A phenylalanine sits on a strand of the prolyl-tRNA editing protein ProX from the Asgard group, offering a greasy ring in a site otherwise rich in charge. Here a nanobody approaches that site mainly through its CDR3 loop. The structures and every shift in binding come from computation, and no experiment has checked them.

The target: MEPALAAWLEENGVEYKIHTHPAVFTAAEAKIHCSHIPGLHCKNLFLKEKDTENFYLVTIPADQRLDIKSLRSKLKSAHLTFANEEDLEKYLGLTKGAVSPLGLVNDKTNKVVIVLEEIVWEANKVTFHPNINTKTLELSKDSFHRFIKNTGNRLLVLDL

The starting nanobody: QVQLQESGGGLVQAGDSLRLSCAASGRTSGIYIMGWFRQAPGKEREFVAASAEKTYYADSVKGRFTISRNNAKNTVYLQMNSLKPEDTAVYYCVASEALTLFALLLYLDEAYWGQGTQVTVSS

Here is the predicted structure of the unmutated complex.
């Protein structure tokens, strides 16, 4: 875990349990290497409204597929696409590893809108990669809610 | 809700050619990238070629494989020339709403995948 993220979590009183495992790039690999880790496993999609500077970080349960057309309708946005490598580095600080809400500590202007599936927001425990796909943080509901609050980013909780 | 149907696999000799086809059906209007991955026994699935804003090829197939696309039929093709035993794999069609190869590779779980077609190249 990057020292800056660890310092931010400590400074904001966000408690977690950390797990180390082989690198994972897909849900299938996560089943092999991470299924023993308790809590709701999530996937995260960093989206951009085409031809704008509007960004959404969408978090859903790992076994669910995001219907991007349905999301576009609920957000009343133009066409949504996956954000490019430059945007990932700029807003999430991602140079290696995996997309997660934990990357939002790098969004200095709070530009990214956080979009959470209701199940993720209400889960008693959630797991995320801390910007590196060889580690997984296990957070309680209270810790995750504290994390989200302390980012200062706009939050939308949706039935996706 | 995109279904991909591959065809054209088979058993061939080294040096032979094959042409794979993959037709997409269902809600295809958001599909931007179509392409091919392959998986040899005991190995991880690896990128082969993609048709997006431009054509991308893995280094191992450049100059031998050609990807092409008929957007009116939602069909992508892989012309495989000068086949080698090392090309033996299950070939999977992929379709994605991603706009770049980078995004496709980052979000493989959000891509649509075919069932795969076996290509076997004997020496």
């Amino acid at each position: 875990m990057e020292p800056a993220l660890a310092a931010w979590l400590e400074e904001n009183g966000v408690e977690y349990k950390i797990h180390t495992h082989p690198a994972v790039f897909t849900a299938a690999e996560a089943k092999i290497h991470c299924s023993h880790i308790p809590g709701l496993h999530c996937k995260n999609l960093f989206l951009k409204e085409k031809d704008t500077e509007n960004f959404y970080l969408v978090t859903i349960p790992a076994d669910q597929r995001l219907d991007i057309k349905s999301l576009r309708s609920k957000l009343k946005s133009a066409h949504l696409t996956f954000a490019n490598e430059e945007d990932l580095e700029k807003y999430l600080g991602l140079t290696k590893g995996a997309v997660s809400p934990l990357g939002l500590v790098n969004d200095k202007t709070n530009k990214v809108v956080i979009v959470l599936e209701e199940i993720v927001w209400e889960a008693n425990k959630v797991t995320f990669h801390p910007n590196i796909n060889t580690k997984t943080l296990e957070l309680s509901k209270d810790s995750f809610h504290r994390f989200i609050k302390n980012t200062g980013n706009r939050l939308l909780v949706l039935d996706l | 809700q995109v279904q991909l149907q591959e065809s054209g696999g088979g058993l061939v000799q080294a040096g032979d050619s094959l042409r794979l086809s993959c037709a997409a059906s269902g809600r295809t209007s958001g599909i931007y990238i179509m392409g091919w991955f392959r998986q040899a026994p005991g190995k991880e699935r690896e990128f082969v070629a993609a048709s997006a804003e431009k054509t991308y090829y893995a280094d191992s197939v450049k100059g031998r494989f050609t990807i092409s696309r008929n957007n009116a039929k939602n069909t992508v093709y892989l012309q495989m020339n000068s086949l080698k035993p090392e090309d033996t794999a299950v070939y999977y069609c992929v379709a994605s709403e991603a706009l770049t190869l980078f995004a496709l590779l980052l979000y493989l779980d959000e891509a649509y995948w075919g069932q795969g077609t076996q290509v076997t190249v004997s020496s």

Numbering runs sequentially along each chain, with no antibody scheme.

## Round 1: Leu106Ile

The binder's Leu106, in CDR3, rests against the target's Val99. Following Leu106Ile, the target is predicted to be bound less well than by the starting design. No reliable pose emerges. Isoleucine branches closer to the backbone, which may not suit the loop.

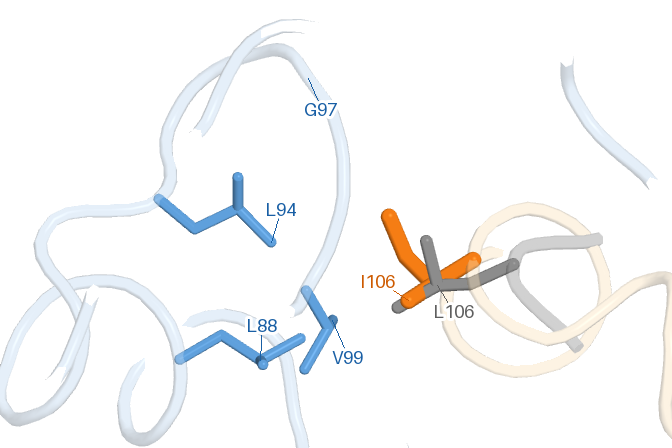
Leu106Ile near the target's Leu88, Gly97 and Val99, with the old side chain gray, the new one orange and target residues blue. These views use one predicted model apiece and draw its polar contacts as dashes; the discussion ignores those that don't recur across predictions.

## Round 2: Ala103Trp/Glu110Gln

In CDR3, Ala103 touches the target's Phe82. Glu110 forms a salt bridge with target Lys43, lies against Leu45 and Phe82, and hydrogen-bonds with Arg65 and Leu66. For this binder, Ala103Trp/Glu110Gln is predicted to hinder binding. The pose is uncertain, and this round alone cannot assign blame.

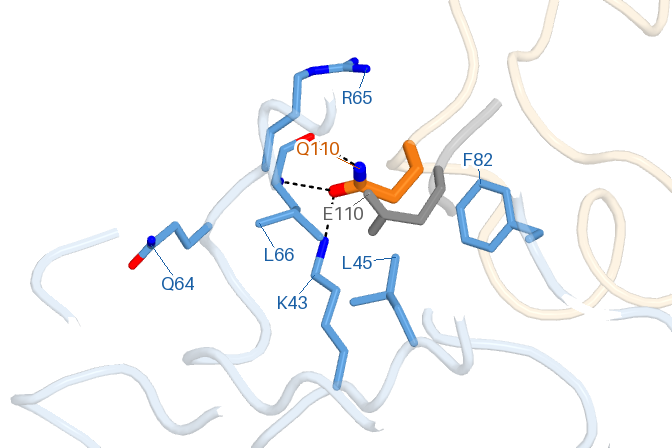
Glu110Gln among the target's Lys43, Leu45, Arg65 and Phe82.

## Round 3: Glu110Gln

Alone, this substitution removes the charge that pairs the binder's Glu110 with target Lys43. The computed verdict is improved binding, making this the best design so far.

Gln110 loses the salt bridge but keeps the hydrogen bonds and packs against target Leu45, Arg65 and Leu66. The binder's Glu97 now reaches Ile68, and the backbone of its Asp109 bonds to Lys43, perhaps compensating. The tryptophan therefore looks responsible for round 2, probably through its bulk.

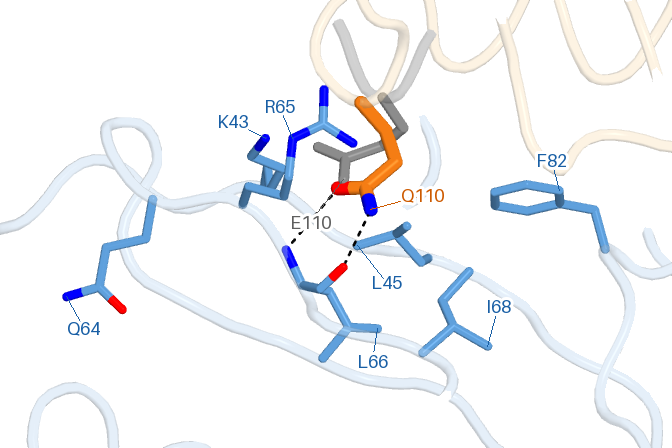
Glu110Gln beside the target's Lys43, Leu45, Arg65 and Leu66.

## Round 4: Phe102Ala

The binder's Phe102, also in CDR3, leans on Glu85 and Leu88 in a target helix. With Phe102Ala, the modelled binder is likely far looser than the best design so far. Alanine makes no lasting contact, presumably because it cannot reach the helix, and the binder's Glu97 leaves Ile68.

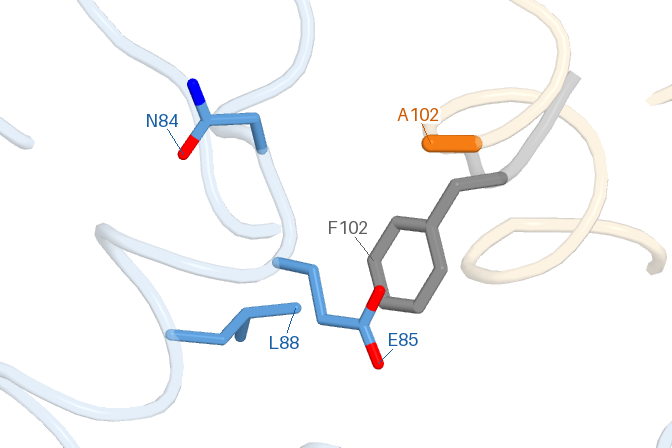
Phe102Ala facing the target's Asn84, Glu85 and Leu88.

## Round 5: Gln110Tyr

The binder's Gln110 nestles among target Leu45, Arg65 and Leu66. The Gln110Tyr variant is predicted to be a much weaker binder than the best design so far. It has no dependable pose, suggesting too little room here for a rigid ring.

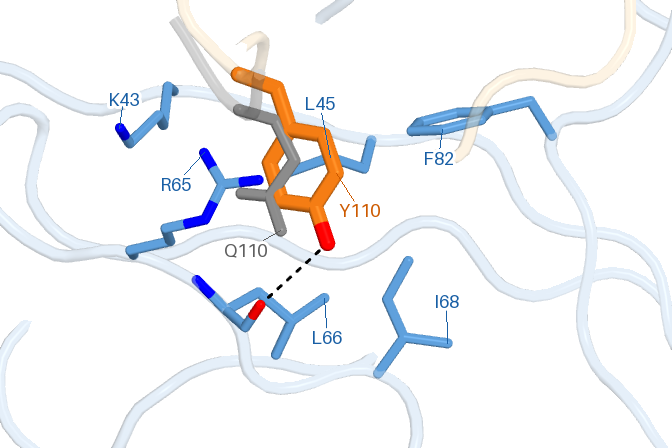
Gln110Tyr among the target's Lys43, Leu45, Arg65 and Leu66.

## Round 6: Tyr107Leu

Tyr107, in CDR3, covers the target's Leu45, Phe82 and Val99 and hydrogen-bonds to the backbone of Phe46. Predicted binding with Tyr107Leu worsens sharply, and the binder cannot be placed with confidence. Leucine has neither the flat ring nor the hydroxyl, and this hydrophobic patch with a polar backbone edge probably needs that combination.

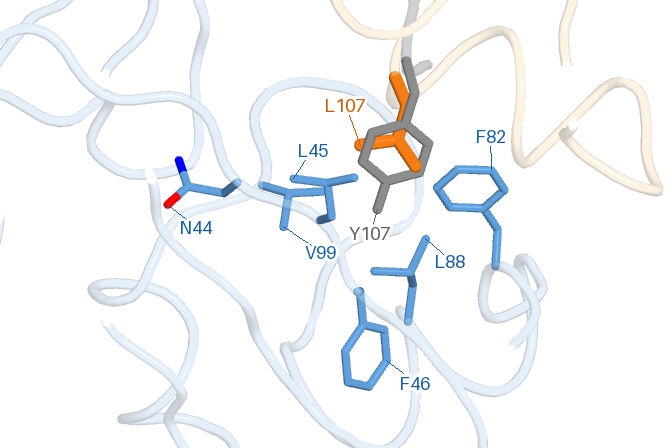
Tyr107Leu near the target's Leu45, Phe46, Phe82 and Val99.

## Round 7: Leu99Asp

The binder's Leu99, in CDR3, touches the target's Thr81. Following Leu99Asp, the target is expected to be bound better, and the substitution joins Glu110Gln in the best design so far. Asp99 holds no steady contact at this stage, so the contacts don't explain the gain. A negative charge may simply suit a site with several basic residues.

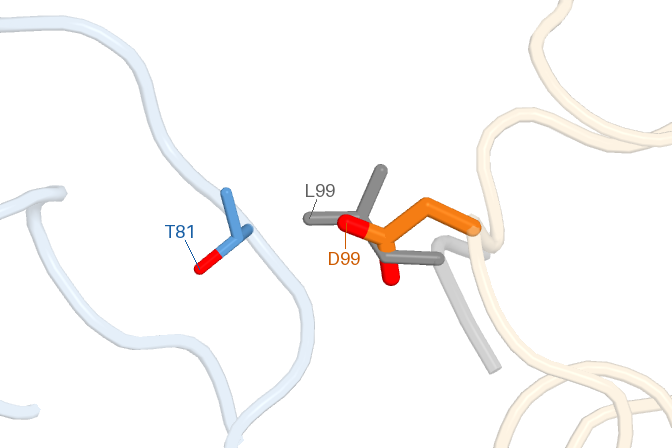
Leu99Asp next to the target's Thr81.

## Round 8: Phe102Pro

The binder's Phe102 still lies on target Glu85 and Leu88. For this binder, Phe102Pro hinders predicted binding. Proline finds no stable contact and, like alanine, seems too short to reach the helix.

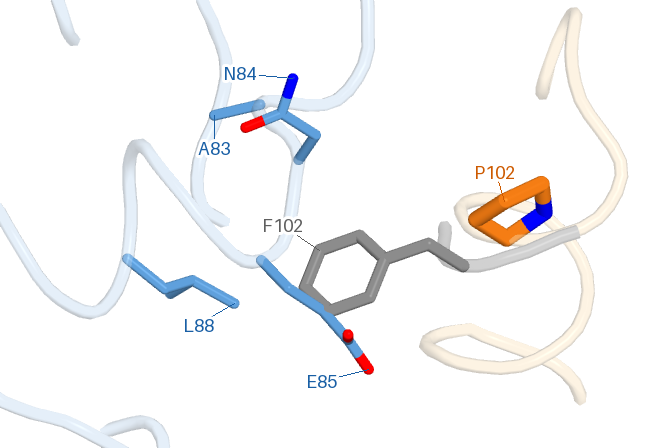
Phe102Pro opposite the target's Asn84, Glu85 and Leu88.

## Round 9: Ala103Gly

The methyl group of the binder's Ala103 meets target Phe82. The computed verdict on Ala103Gly is reduced binding. That contact disappears, as does the one between binder Tyr107 and target Val99. Glycine may loosen the loop, and the earlier tryptophan suggests that a large side chain is no answer either.

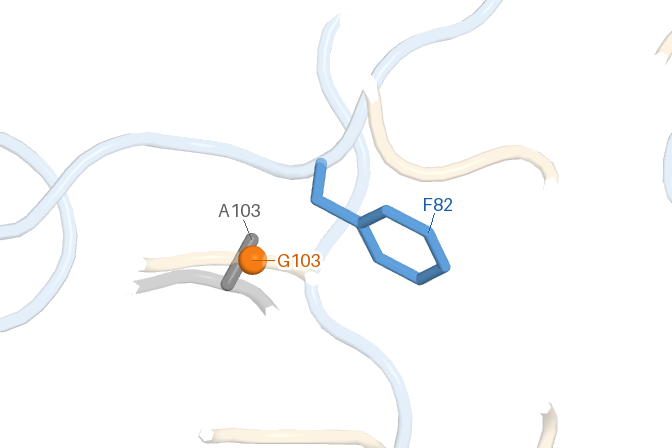
Ala103Gly beside the target's Phe82.

## Round 10: Ser29Lys/Asp109Gly

Ser29, in CDR1, only grazes the target's Lys69, while Asp109, in CDR3, bonds through its backbone to Lys43. With Ser29Lys/Asp109Gly, the prediction is a binder likely looser than the best design so far.

Lys29 makes no persistent contact, and Gly109 keeps the backbone bond. Repulsion from Lys69 or a floppier loop could be the cause, but the two cannot be separated.

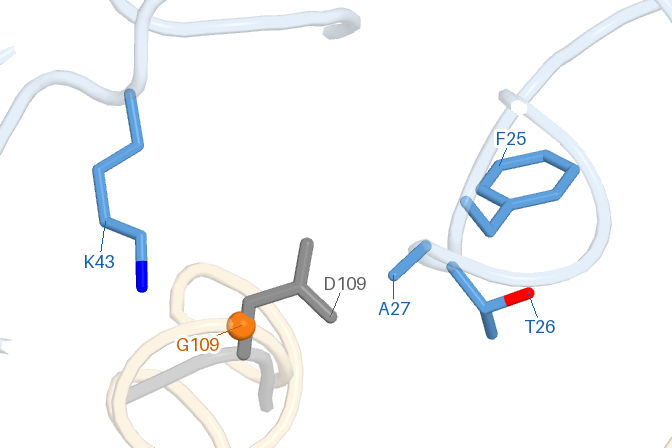
Asp109Gly near the target's Thr26, Ala27 and Lys43.

## Round 11: Ala98Met

Ala98, another small CDR3 residue, sits against target Phe82. The Ala98Met variant is modelled as a much weaker binder than the best design so far.

Methionine still touches Phe82, but the binder's Arg27 loses a salt bridge with target Asp67, and its Glu97 loses Ile68. The longer side chain may be levering the binder out of position.

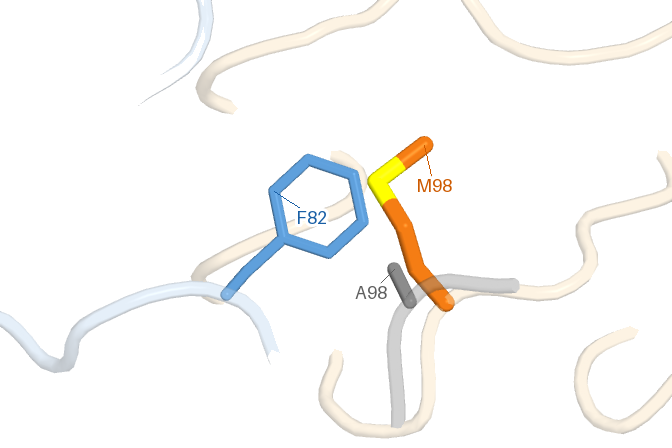
Ala98Met against the target's Phe82.

## Round 12: Leu106Gln/Gln110Met

The binder's Leu106 contacts target Val99, and its Gln110 touches Leu45 and Leu66 while hydrogen-bonding with Arg65 and Leu66. Predicted binding with Leu106Gln/Gln110Met worsens.

Gln106 shifts to the target's Lys96 and Gly97, bonding to the glycine's backbone. Met110 keeps Leu45 and the backbone bond to Arg65 but cannot hydrogen-bond to Leu66. Binder Tyr107 also lets go of Val99. Either substitution could be responsible.

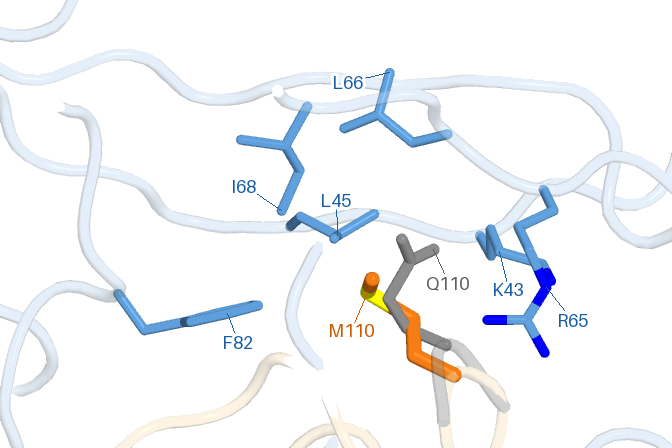
Gln110Met among the target's Leu45, Arg65 and Leu66.

## Round 13: Ser29Asp/Gln110Glu

The binder's Ser29 brushes target Lys69, and its Gln110 lies by Leu45, Arg65 and Leu66. Following Ser29Asp/Gln110Glu, the target is predicted to be bound better. Both substitutions carry forward alongside Leu99Asp.

Asp29 skims the target's Lys69, Arg72 and His79, where a negative charge should be welcome, and Glu110 restores the Lys43 salt bridge. The binder's Tyr32 gains Lys50 and Thr81, though Ala103 leaves Phe82 and Leu106 leaves Val99. Neither substitution can claim the credit, especially as glutamine outdid glutamate in round 3.

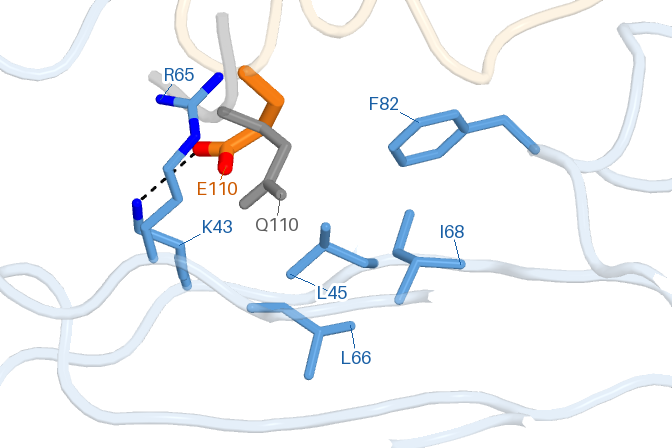
Gln110Glu beside the target's Lys43, Leu45 and Arg65.

## Round 14: Phe102Leu

The binder's Phe102 now spans target Asn84, Glu85 and Leu88. For this binder, Phe102Leu is predicted to hinder binding severely. Leucine keeps no steady contact, and although binder Leu106 moves onto Asn84 and Glu85, Tyr107 loses a bond to the backbone of target Asn44. Hydrophobicity alone seems insufficient without the ring's reach and broad face.

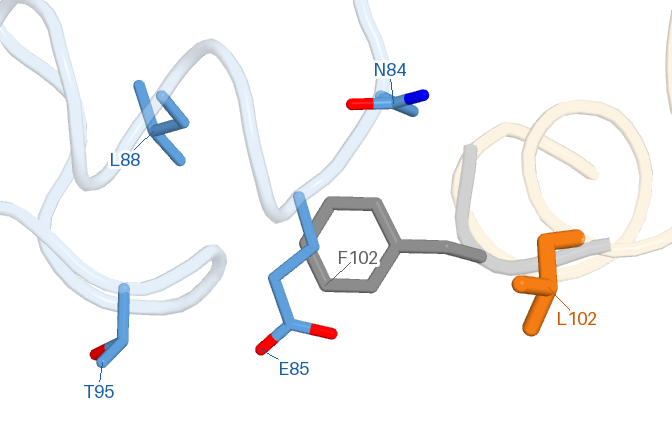
Phe102Leu facing the target's Asn84, Glu85 and Leu88.

## Round 15: Glu110Asp

The binder's Glu110 pairs with target Lys43 and packs against both it and Leu45. The computed verdict on Glu110Asp is greatly reduced binding.

Aspartate keeps the salt bridge and the backbone bond to Arg65 but loses the packing, while binder Tyr32 and Glu97 lose Thr81. Length seems to matter here beyond charge.

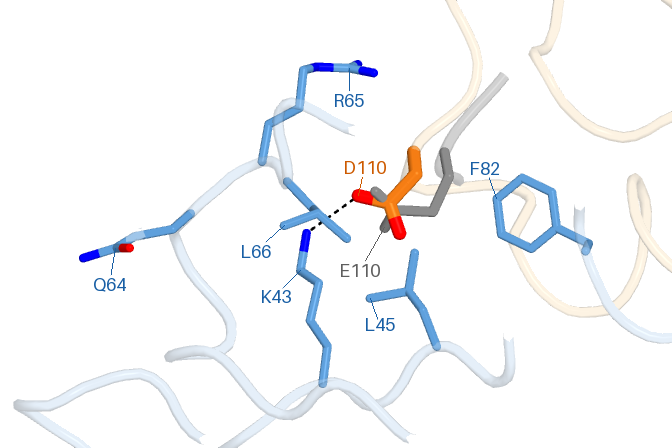
Glu110Asp near the target's Lys43, Leu45 and Arg65.

## What the target wants

The best design overall comes from round 13: QVQLQESGGGLVQAGDSLRLSCAASGRTDGIYIMGWFRQAPGKEREFVAASAEKTYYADSVKGRFTISRNNAKNTVYLQMNSLKPEDTAVYYCVASEADTLFALLLYLDEAYWGQGTQVTVSS

It differs from the start only by Ser29Asp/Leu99Asp, yet is predicted to bind far better. In its confidently modelled interface, Asp99 forms a salt bridge with target Lys50, a possible reason for its earlier benefit.

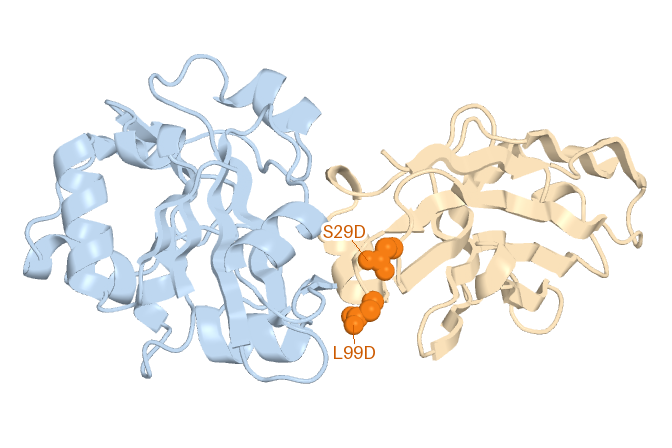
The final complex, with the target pale blue, the binder pale orange and side chains that differ from the start as orange spheres.

The predictions favor two aromatic anchors on the binder: Phe102 on the target helix at Glu85 and Leu88, and Tyr107 over Leu45 and Phe82, hydrogen-bonded to the strand's backbone. They favor alanine at binder positions 98 and 103, leucine at 106, and glutamate or glutamine at 110, long enough to pack on Leu45 while staying polar. Aspartate suits position 99 near the target's Lys50 and, less certainly, position 29 near Lys69 and Arg72.

The changes to avoid, by these predictions, are losing either ring, crowding Phe82 from position 98 or 103, putting glycine at 103 or isoleucine at 106, and making position 110 shorter or aromatic.